# Mutating a minibinder against a PqqD family chaperone

Our target was a lasso peptide biosynthesis PqqD family chaperone from Oscillatoriales.

Target sequence: MITQQSVVTIAPDRLASELEGEMVVLDLKSGAYYGLNEVGTDIWKAIEEPKSVSEVIEIVVTKYDVEKEQCKQDTIALLQELEATGLIEVKDAAMA

Starting minibinder: PAPIYVFSREDIEIIADEDVSDEEKEELVRSRAKDRDISDERAYRIMMLAIKIYKEEERLEKSQ

Predicted starting complex, target first:
């Protein structure tokens, strides 16, 4: 369950490489290769150190000059896809 | 257009294999681009990056 207070970080055991604003990530456990578009690449690079979802949203809003509420929804959807594929780990503030 | 694409390891191994002809590699890239509804150029770029990662993975395995 991802919220703006959630903290996201890159999952272990992956390799990534970037060219011209796009990125490919290998999940060493599954052996699957994932391609990221420009926005996904920026997000991936941003969370190489753990960051809250609100911090990630601000990075994207600043770079792409888009309406903040739409950017928030799109960023959360992308992070949900990354979590579902196992490429990131998510910590919710509600976890004890 | 989806922000995340999945490519199999087997496809990347074929493209990285020096014994596979350039024509065979181009056909594979084109086929996978159609499967994912992306341009041939984008699929090619993604697979070039995947080959770089594949070679890095091989290097790490050999360093064991």
């Amino acid at each position: 369950m991802i919220t703006q207070q959630s903290v996201v970080t890159i999952a272990p055991d992956r390799l990534a490489s970037e060219l011209e604003g796009e990125m490919v990530v290998l999940d060493l456990k599954s052996g699957a290769y994932y391609g990221l578009n420009e926005v996904g690449t920026d997000i991936w690079k941003a969370i190489e150190e753990p960051k809250s979802v609100s911090e990630v949203i601000e990075i994207v809003v600043t770079k792409y000059d888009v309406e903040k509420e739409q950017c928030k929804q799109d960023t959360i959807a992308l992070l949900q896809e990354l979590e579902a594929t196992g490429l990131i780990e998510v910590k919710d503030a509600a976890m004890a | 257009p989806a922000p995340i694409y999945v490519f199999s390891r087997e496809d990347i191994e074929i493209i990285a294999d020096e014994d596979v002809s350039d024509e065979e590699k181009e056909e594979l890239v084109r086929s996978r681009a159609k499967d994912r509804d992306i341009s041939d150029e984008r699929a090619y770029r993604i697979m070039m990056l995947a080959i770089k990662i594949y070679k890095e993975e091989e290097r790490l395995e050999k360093s064991q």

Every structure you will meet was modeled, so take each effect on binding as a prediction, not a measurement.

## Trial 1: F7L

Where F7L was made, predicted affinity climbed sharply. In the loop after the binder's strand, phenylalanine had offered only a backbone hydrogen bond to target Y33. Leucine kept that bond and nestled against target V24, Y33 and Y34, so a branched side chain probably fitted this greasy patch better than a rigid ring. This became the baseline, our running best.

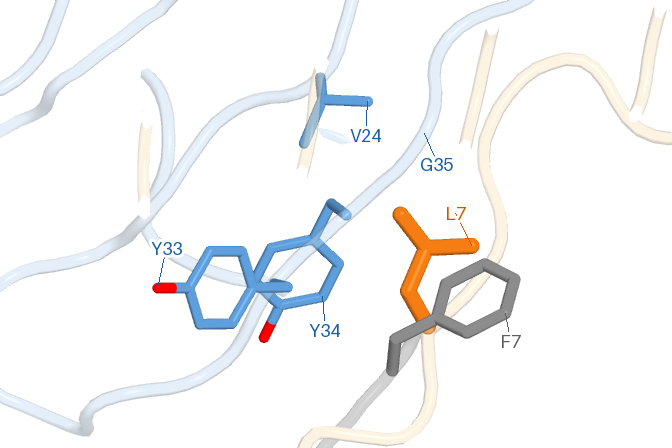
F7L is shown with the old side chain gray, the new one orange, and target V24, Y33, Y34 and G35 blue. Throughout, dashed lines are the polar contacts of just the one model drawn; the text goes by what most predictions agree on, which may be fewer bonds.

## Trial 2: K52F

Should we adopt K52F, the model said, the target would be held far more weakly. Lysine, on the binder's third helix, had only grazed target S17, yet phenylalanine left no reliable docking arrangement. So faint a contact hardly explained the loss. The baseline stood.

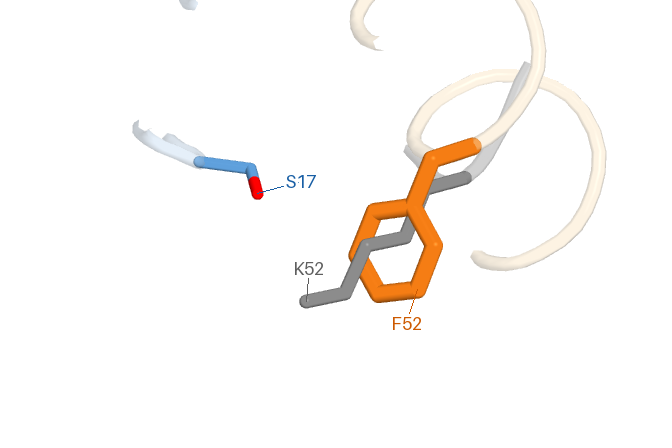
K52F is shown beside target S17.

## Trial 3: Y5F/R42E

For predicted binding, Y5F/R42E was harmful, and we dropped it. The strand kept its backbone bond to target G35, but F5 lost touch with target L36, and binder L7 lost its nonpolar contacts. On the third helix, a salt bridge to target E22 gave way to a glutamate near acidic target E22 and E38. Either mutation could have been responsible.

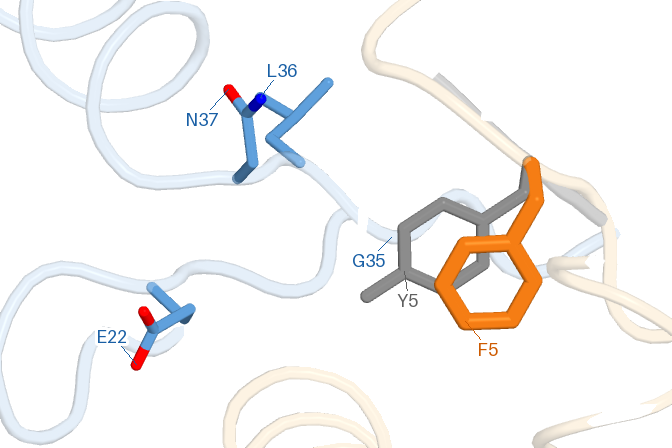
Y5F is shown with target E22, G35, L36 and N37.

## Trial 4: I46H

The model's verdict on I46H was that it seemed to hurt binding badly. This third-helix isoleucine had brushed target E22 and V24. Histidine pressed against both and hydrogen-bonded to E22 and the target's L36 backbone, while binder Y5, L7 and R9 each gave up some contact. Perhaps accommodating a polar ring disturbed its neighbors. We kept isoleucine.

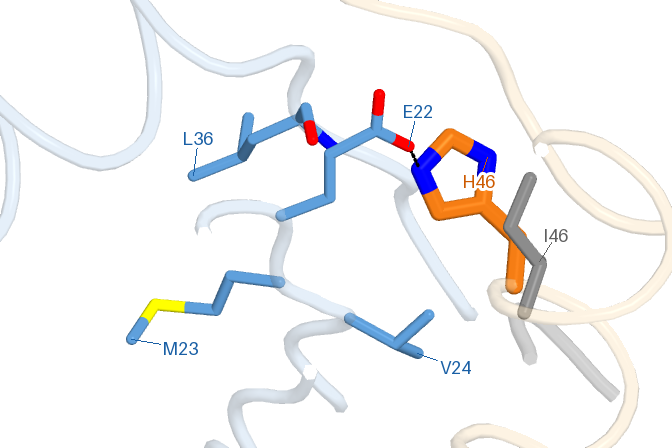
I46H is shown with target E22, M23, V24 and L36.

## Trial 5: P3A/L49E/E56F

Per the model, P3A/L49E/E56F probably lowered affinity a great deal. No dependable complex emerged, and the baseline stayed. Binder P3 had rested on target L78, E56 on target L15, and L49 across target S17, E18, L19, M23 and V24. Putting a charge into that broad contact was a plausible culprit, though it was not isolated.

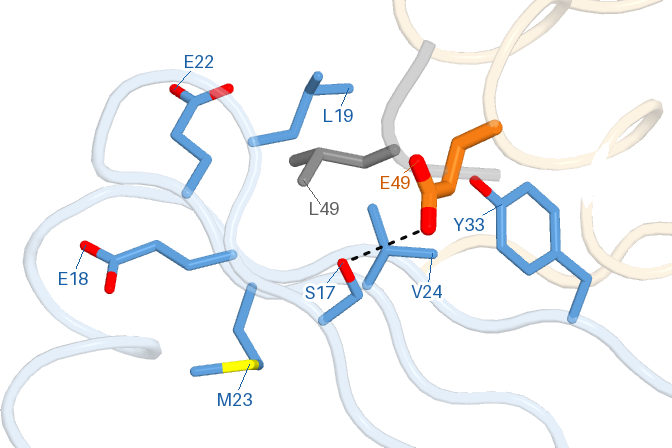
L49E is shown with target S17, L19, M23, V24 and nearby residues.

## Trial 6: P3F/L7V

We evaluated P3F/L7V, which hurt predicted binding. Near the binder's N-terminus, phenylalanine preserved proline's backbone bond to target N37 and its contact with target L78. Valine still touched target Y33 but no longer V24 or Y34, suggesting it was too short, though P3F may have contributed. Neither was kept.

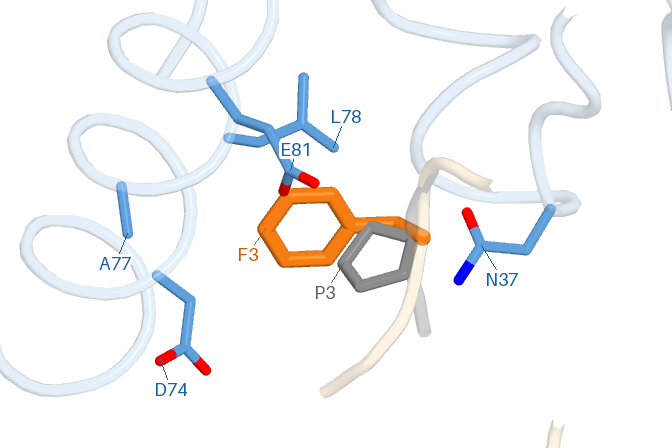
P3F is shown with target N37, L78 and E81.

## Trial 7: A2P/R9P/E57A

With A2P/R9P/E57A in place, predicted affinity was roughly preserved. Binder position 2 skimmed target N37 either way. On the first helix, R9P gave up a hydrogen bond to the target's G31 backbone and contact with Y33. On the third, E57A surrendered a hydrogen bond to target Y33 and most contact with L26. Apparently these were dispensable, unless the effects canceled. The baseline was unchanged.

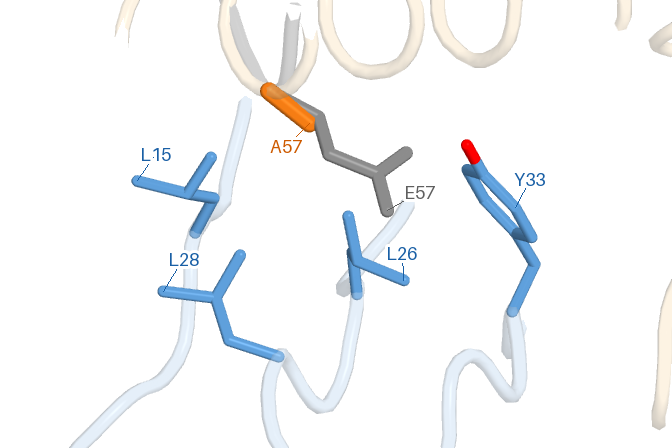
E57A is shown with target L15, L26, L28 and Y33.

## Trial 8: R42N/K52M/E57M

Had we adopted R42N/K52M/E57M, we would have expected a much weaker hold on the target. The model could not place this binder with any certainty. The mutations removed the charged groups that had bridged to target E22, approached S17 and hydrogen-bonded to Y33. I could not tell which mattered, and all were discarded.

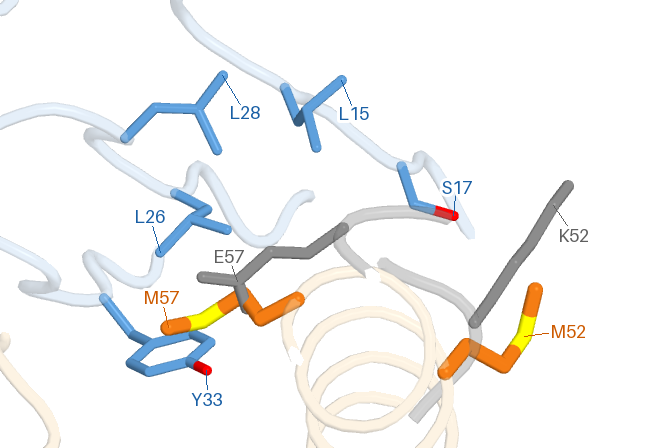
E57M and K52M are shown with target L15, S17, L26, L28 and Y33.

## Trial 9: V6E/E57A/L60I

For modeled binding, V6E/E57A/L60I was beneficial, and it became the baseline. Binder position 6 still leaned on target Y34 and position 60 on target L15. Alanine again shed glutamate's bond to target Y33, while binder K52 gained a hydrogen bond to target S17. Since E57A had appeared in a neutral trial, I suspected its partners, but the contacts did not settle it.

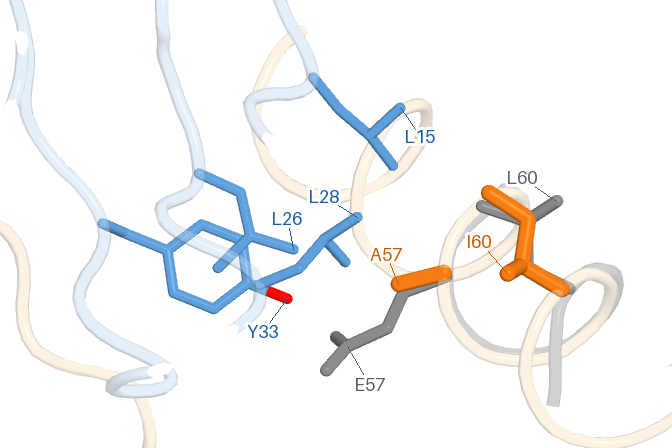
E57A and L60I are shown with target L15, L26, L28 and Y33.

## Trial 10: P3H/Y5F

Our note on P3H/Y5F was that it seemed, computationally, to hurt binding severely. Histidine added a hydrogen bond to target N37 but left L78. Position 5 kept its contacts with target G35, yet binder L7 again let go of target V24, Y33 and Y34, apart from its backbone bond. That echo of trial 3 pointed toward Y5F. We kept neither.

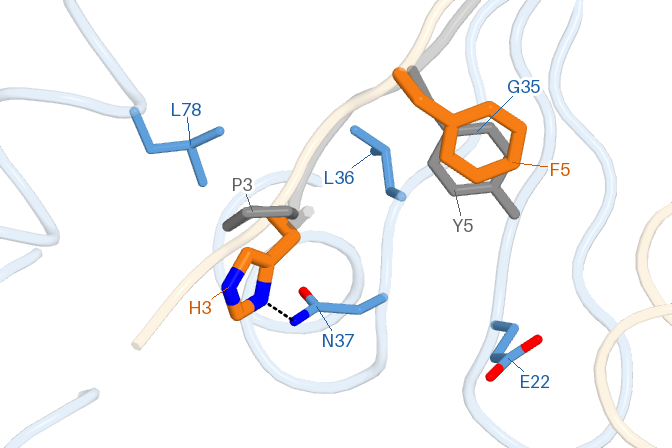
P3H and Y5F are shown with target G35, L36, N37 and L78.

## Trial 11: I4M/I53L

According to the model, I4M/I53L probably boosted affinity, and both were carried forward. On the strand, methionine held on to target Y34, L36 and E81 while trading L78 for L82. On the third helix, leucine still covered target L15, A16, S17, V24 and L26, exchanging Y33 for V25. Binder K52's new hydrogen bond vanished. One or both side chains may have matched these largely nonpolar surfaces more closely.

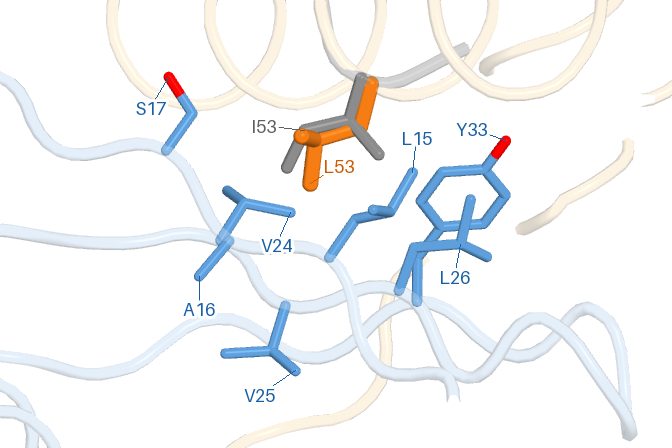
I53L is shown with target L15, V24, V25, L26, Y33 and nearby residues.

## Trial 12: A2G/R42F/I60L

When binding was computed for A2G/R42F/I60L, the combination hurt, so it was set aside. Binder positions 2 and 60 kept their partners. F42 spread over target E22, L36 and N37 but could form no salt bridge, and binder Y5 and R45 each lost contact. Added nonpolar surface may have been a poor trade for charge pairing, although reversing L60I could also have mattered.

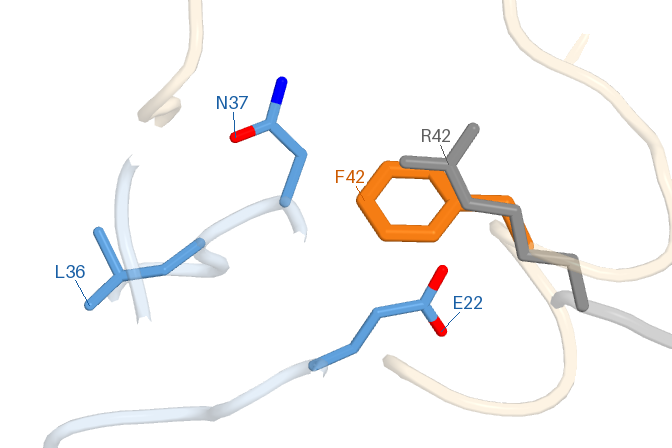
R42F is shown with target E22, L36 and N37.

## Trial 13: P3S/R45K/L49Q

Where P3S/R45K/L49Q was introduced, predicted affinity slipped. Serine added hydrogen bonds to target N37 but abandoned L78. On the third helix, lysine retained arginine's salt bridge to target E20, while glutamine hydrogen-bonded to target S17 and lost E18 and M23. The new polar bonds seemingly failed to repay the lost nonpolar contact. The baseline held.

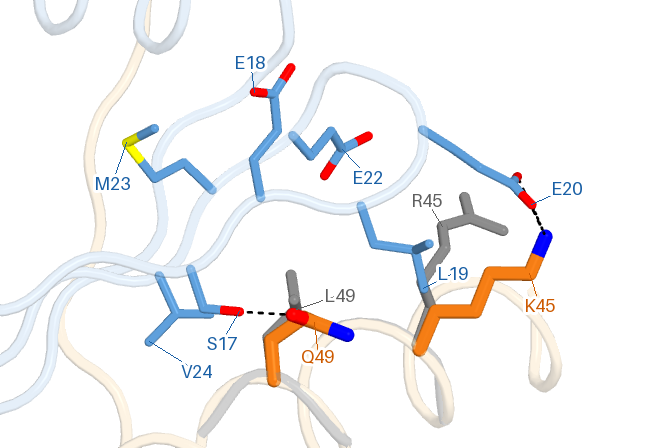
L49Q and R45K are shown with target S17, E18, L19, E20 and M23.

## Trial 14: R9A/A50Q/L53F

Should R9A/A50Q/L53F be adopted, the prediction ran, the target would be gripped far more loosely. No trustworthy bound structure appeared, and we moved on without it. Binder R9 had been only lightly engaged, but A50 had sat near target V24 and Y33, and L53 directly against the target's strands. Larger side chains at those two helix positions may have lacked room.

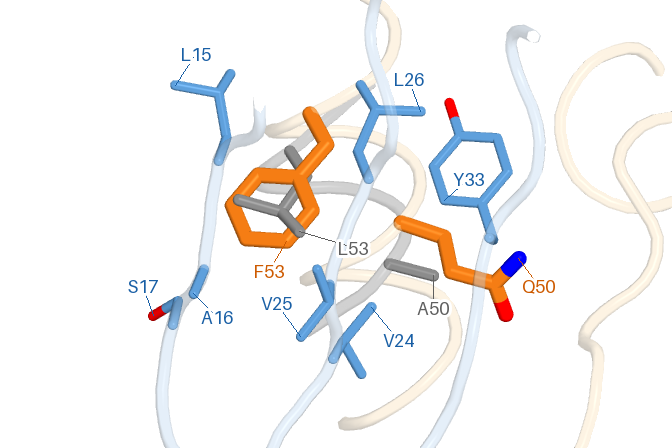
L53F and A50Q are shown with target L15, V24, L26, Y33 and nearby residues.

## Trial 15: Y5F

For predicted binding, Y5F alone was very harmful, and tyrosine stayed. The contacts with target G35 survived, but binder L7 once more lost its nonpolar hold on target V24, Y33 and Y34. I inferred that the hydroxyl helped seat this segment, though the contacts did not show how. Y5F could thus have accounted for trials 3 and 10 by itself.

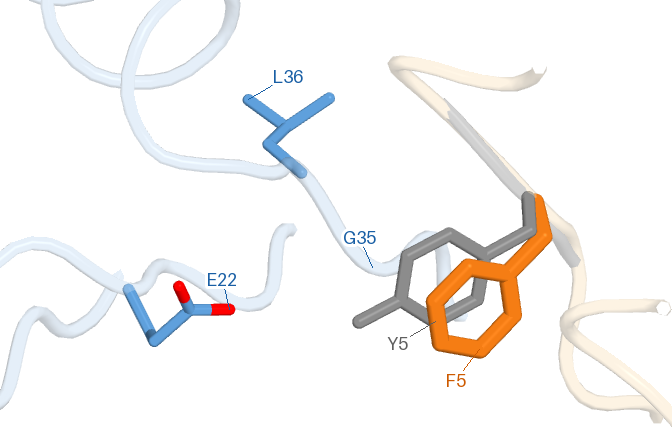
Y5F is shown with target E22, G35 and L36.

## Trial 16: L53Y/E56M

The comment on L53Y/E56M was that it seemed to damage modeled binding heavily. Binder L53 had filled the patch around target L15, V24 and L26, with E56 also touching L15. The mutant had no convincing placement and was dropped. A second aromatic at 53 strengthened my suspicion of crowding, though neither had been tested alone.

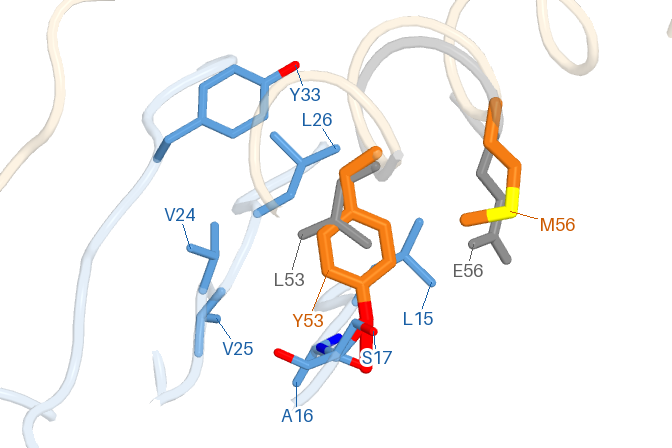
L53Y and E56M are shown with target L15, V24, L26, Y33 and nearby residues.

## Trial 17: Y54H

Per the model, Y54H probably left affinity about where it was. This third-helix tyrosine had made only glancing contact with target Y33, and histidine formed a hydrogen bond to it. The bond may merely have replaced one with water. We retained tyrosine.

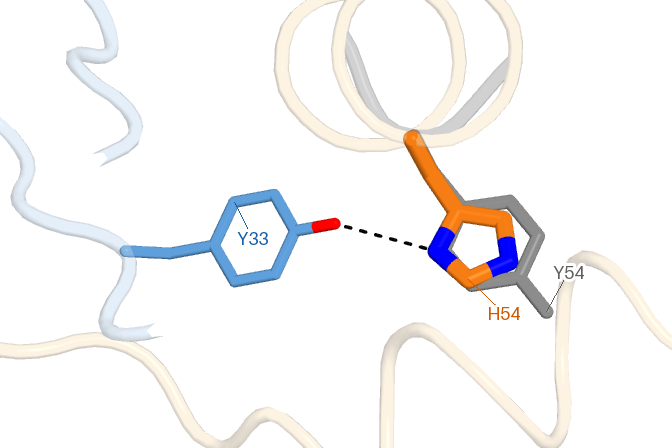
Y54H is shown beside target Y33.

## Trial 18: R45K

We evaluated R45K alone, and it neither helped nor hurt predicted binding appreciably. Lysine still touched target L19, and the salt bridge moved from target E20 to E22. Either positive side chain apparently suited this acidic turn, which shifted suspicion in trial 13 toward P3S or L49Q. Arginine stayed.

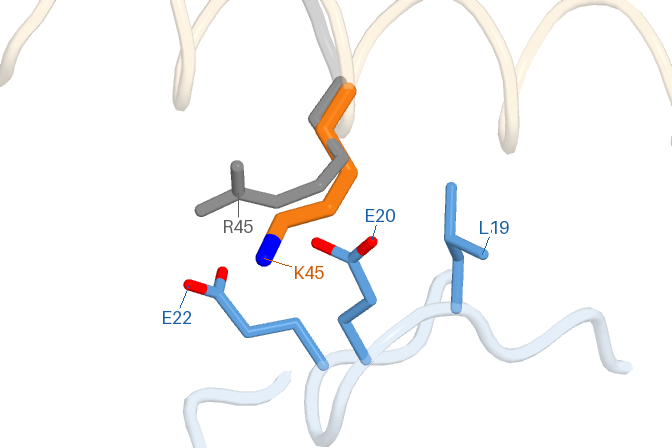
R45K is shown with target L19, E20 and E22.

## Trial 19: P1S/R36V/K55R

Where P1S/R36V/K55R was made, predicted affinity rose, and the baseline took all three. Binder position 1 only brushed target N37, before and after. Positions 36 and 55, on the second and third helices, never engaged the target consistently. The contacts did not explain this gain.

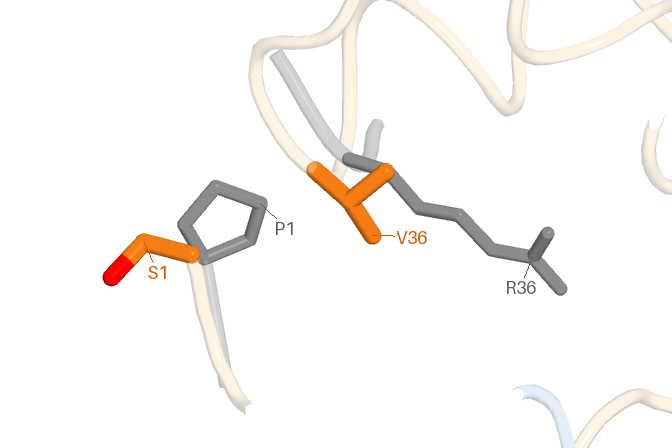
P1S and R36V are shown, with no target residue close enough to draw.

## What this target wanted

That design was the overall best, predicted to bind far better than the start. It carried P1S, M4, E6, L7, V36, L53, R55, A57 and I60 in its altered positions.

Final sequence: SAPMYELSREDIEIIADEDVSDEEKEELVRSRAKDVDISDERAYRIMMLAIKLYREAERIEKSQ

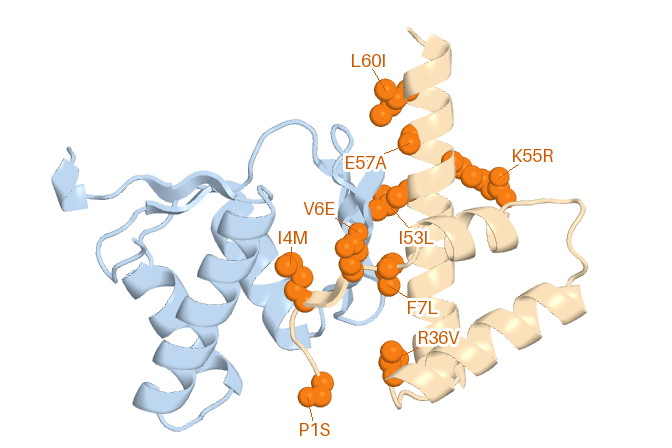
The final complex is shown with the target pale blue, the binder pale orange and the mutated side chains as orange spheres.

So what did the predictions favor? First, backbone hydrogen bonds from binder positions 3, 5 and 7 to target N37, G35 and Y33. Along that stretch, they favored proline at 3 against target L78, methionine at 4 reaching L82, and, most clearly, tyrosine at 5 and leucine at 7.

Second, they favored aliphatic side chains along the third helix: isoleucine at 46, leucines at 49 and 53 over the target's strands, and isoleucine at 60 on target L15. Third, the preferred designs kept positive charges facing target E20 and E22, with arginine at 42 and arginine or lysine at 45.

They argued against phenylalanine at 5, 7 or 52 and histidine at 46. More tentatively, since those mutations came in groups, they disfavored polar residues at 3 and 49 and aromatics at 53. Above all, an extra hydrogen bond was no guarantee of better predicted binding, especially when nonpolar contact was lost.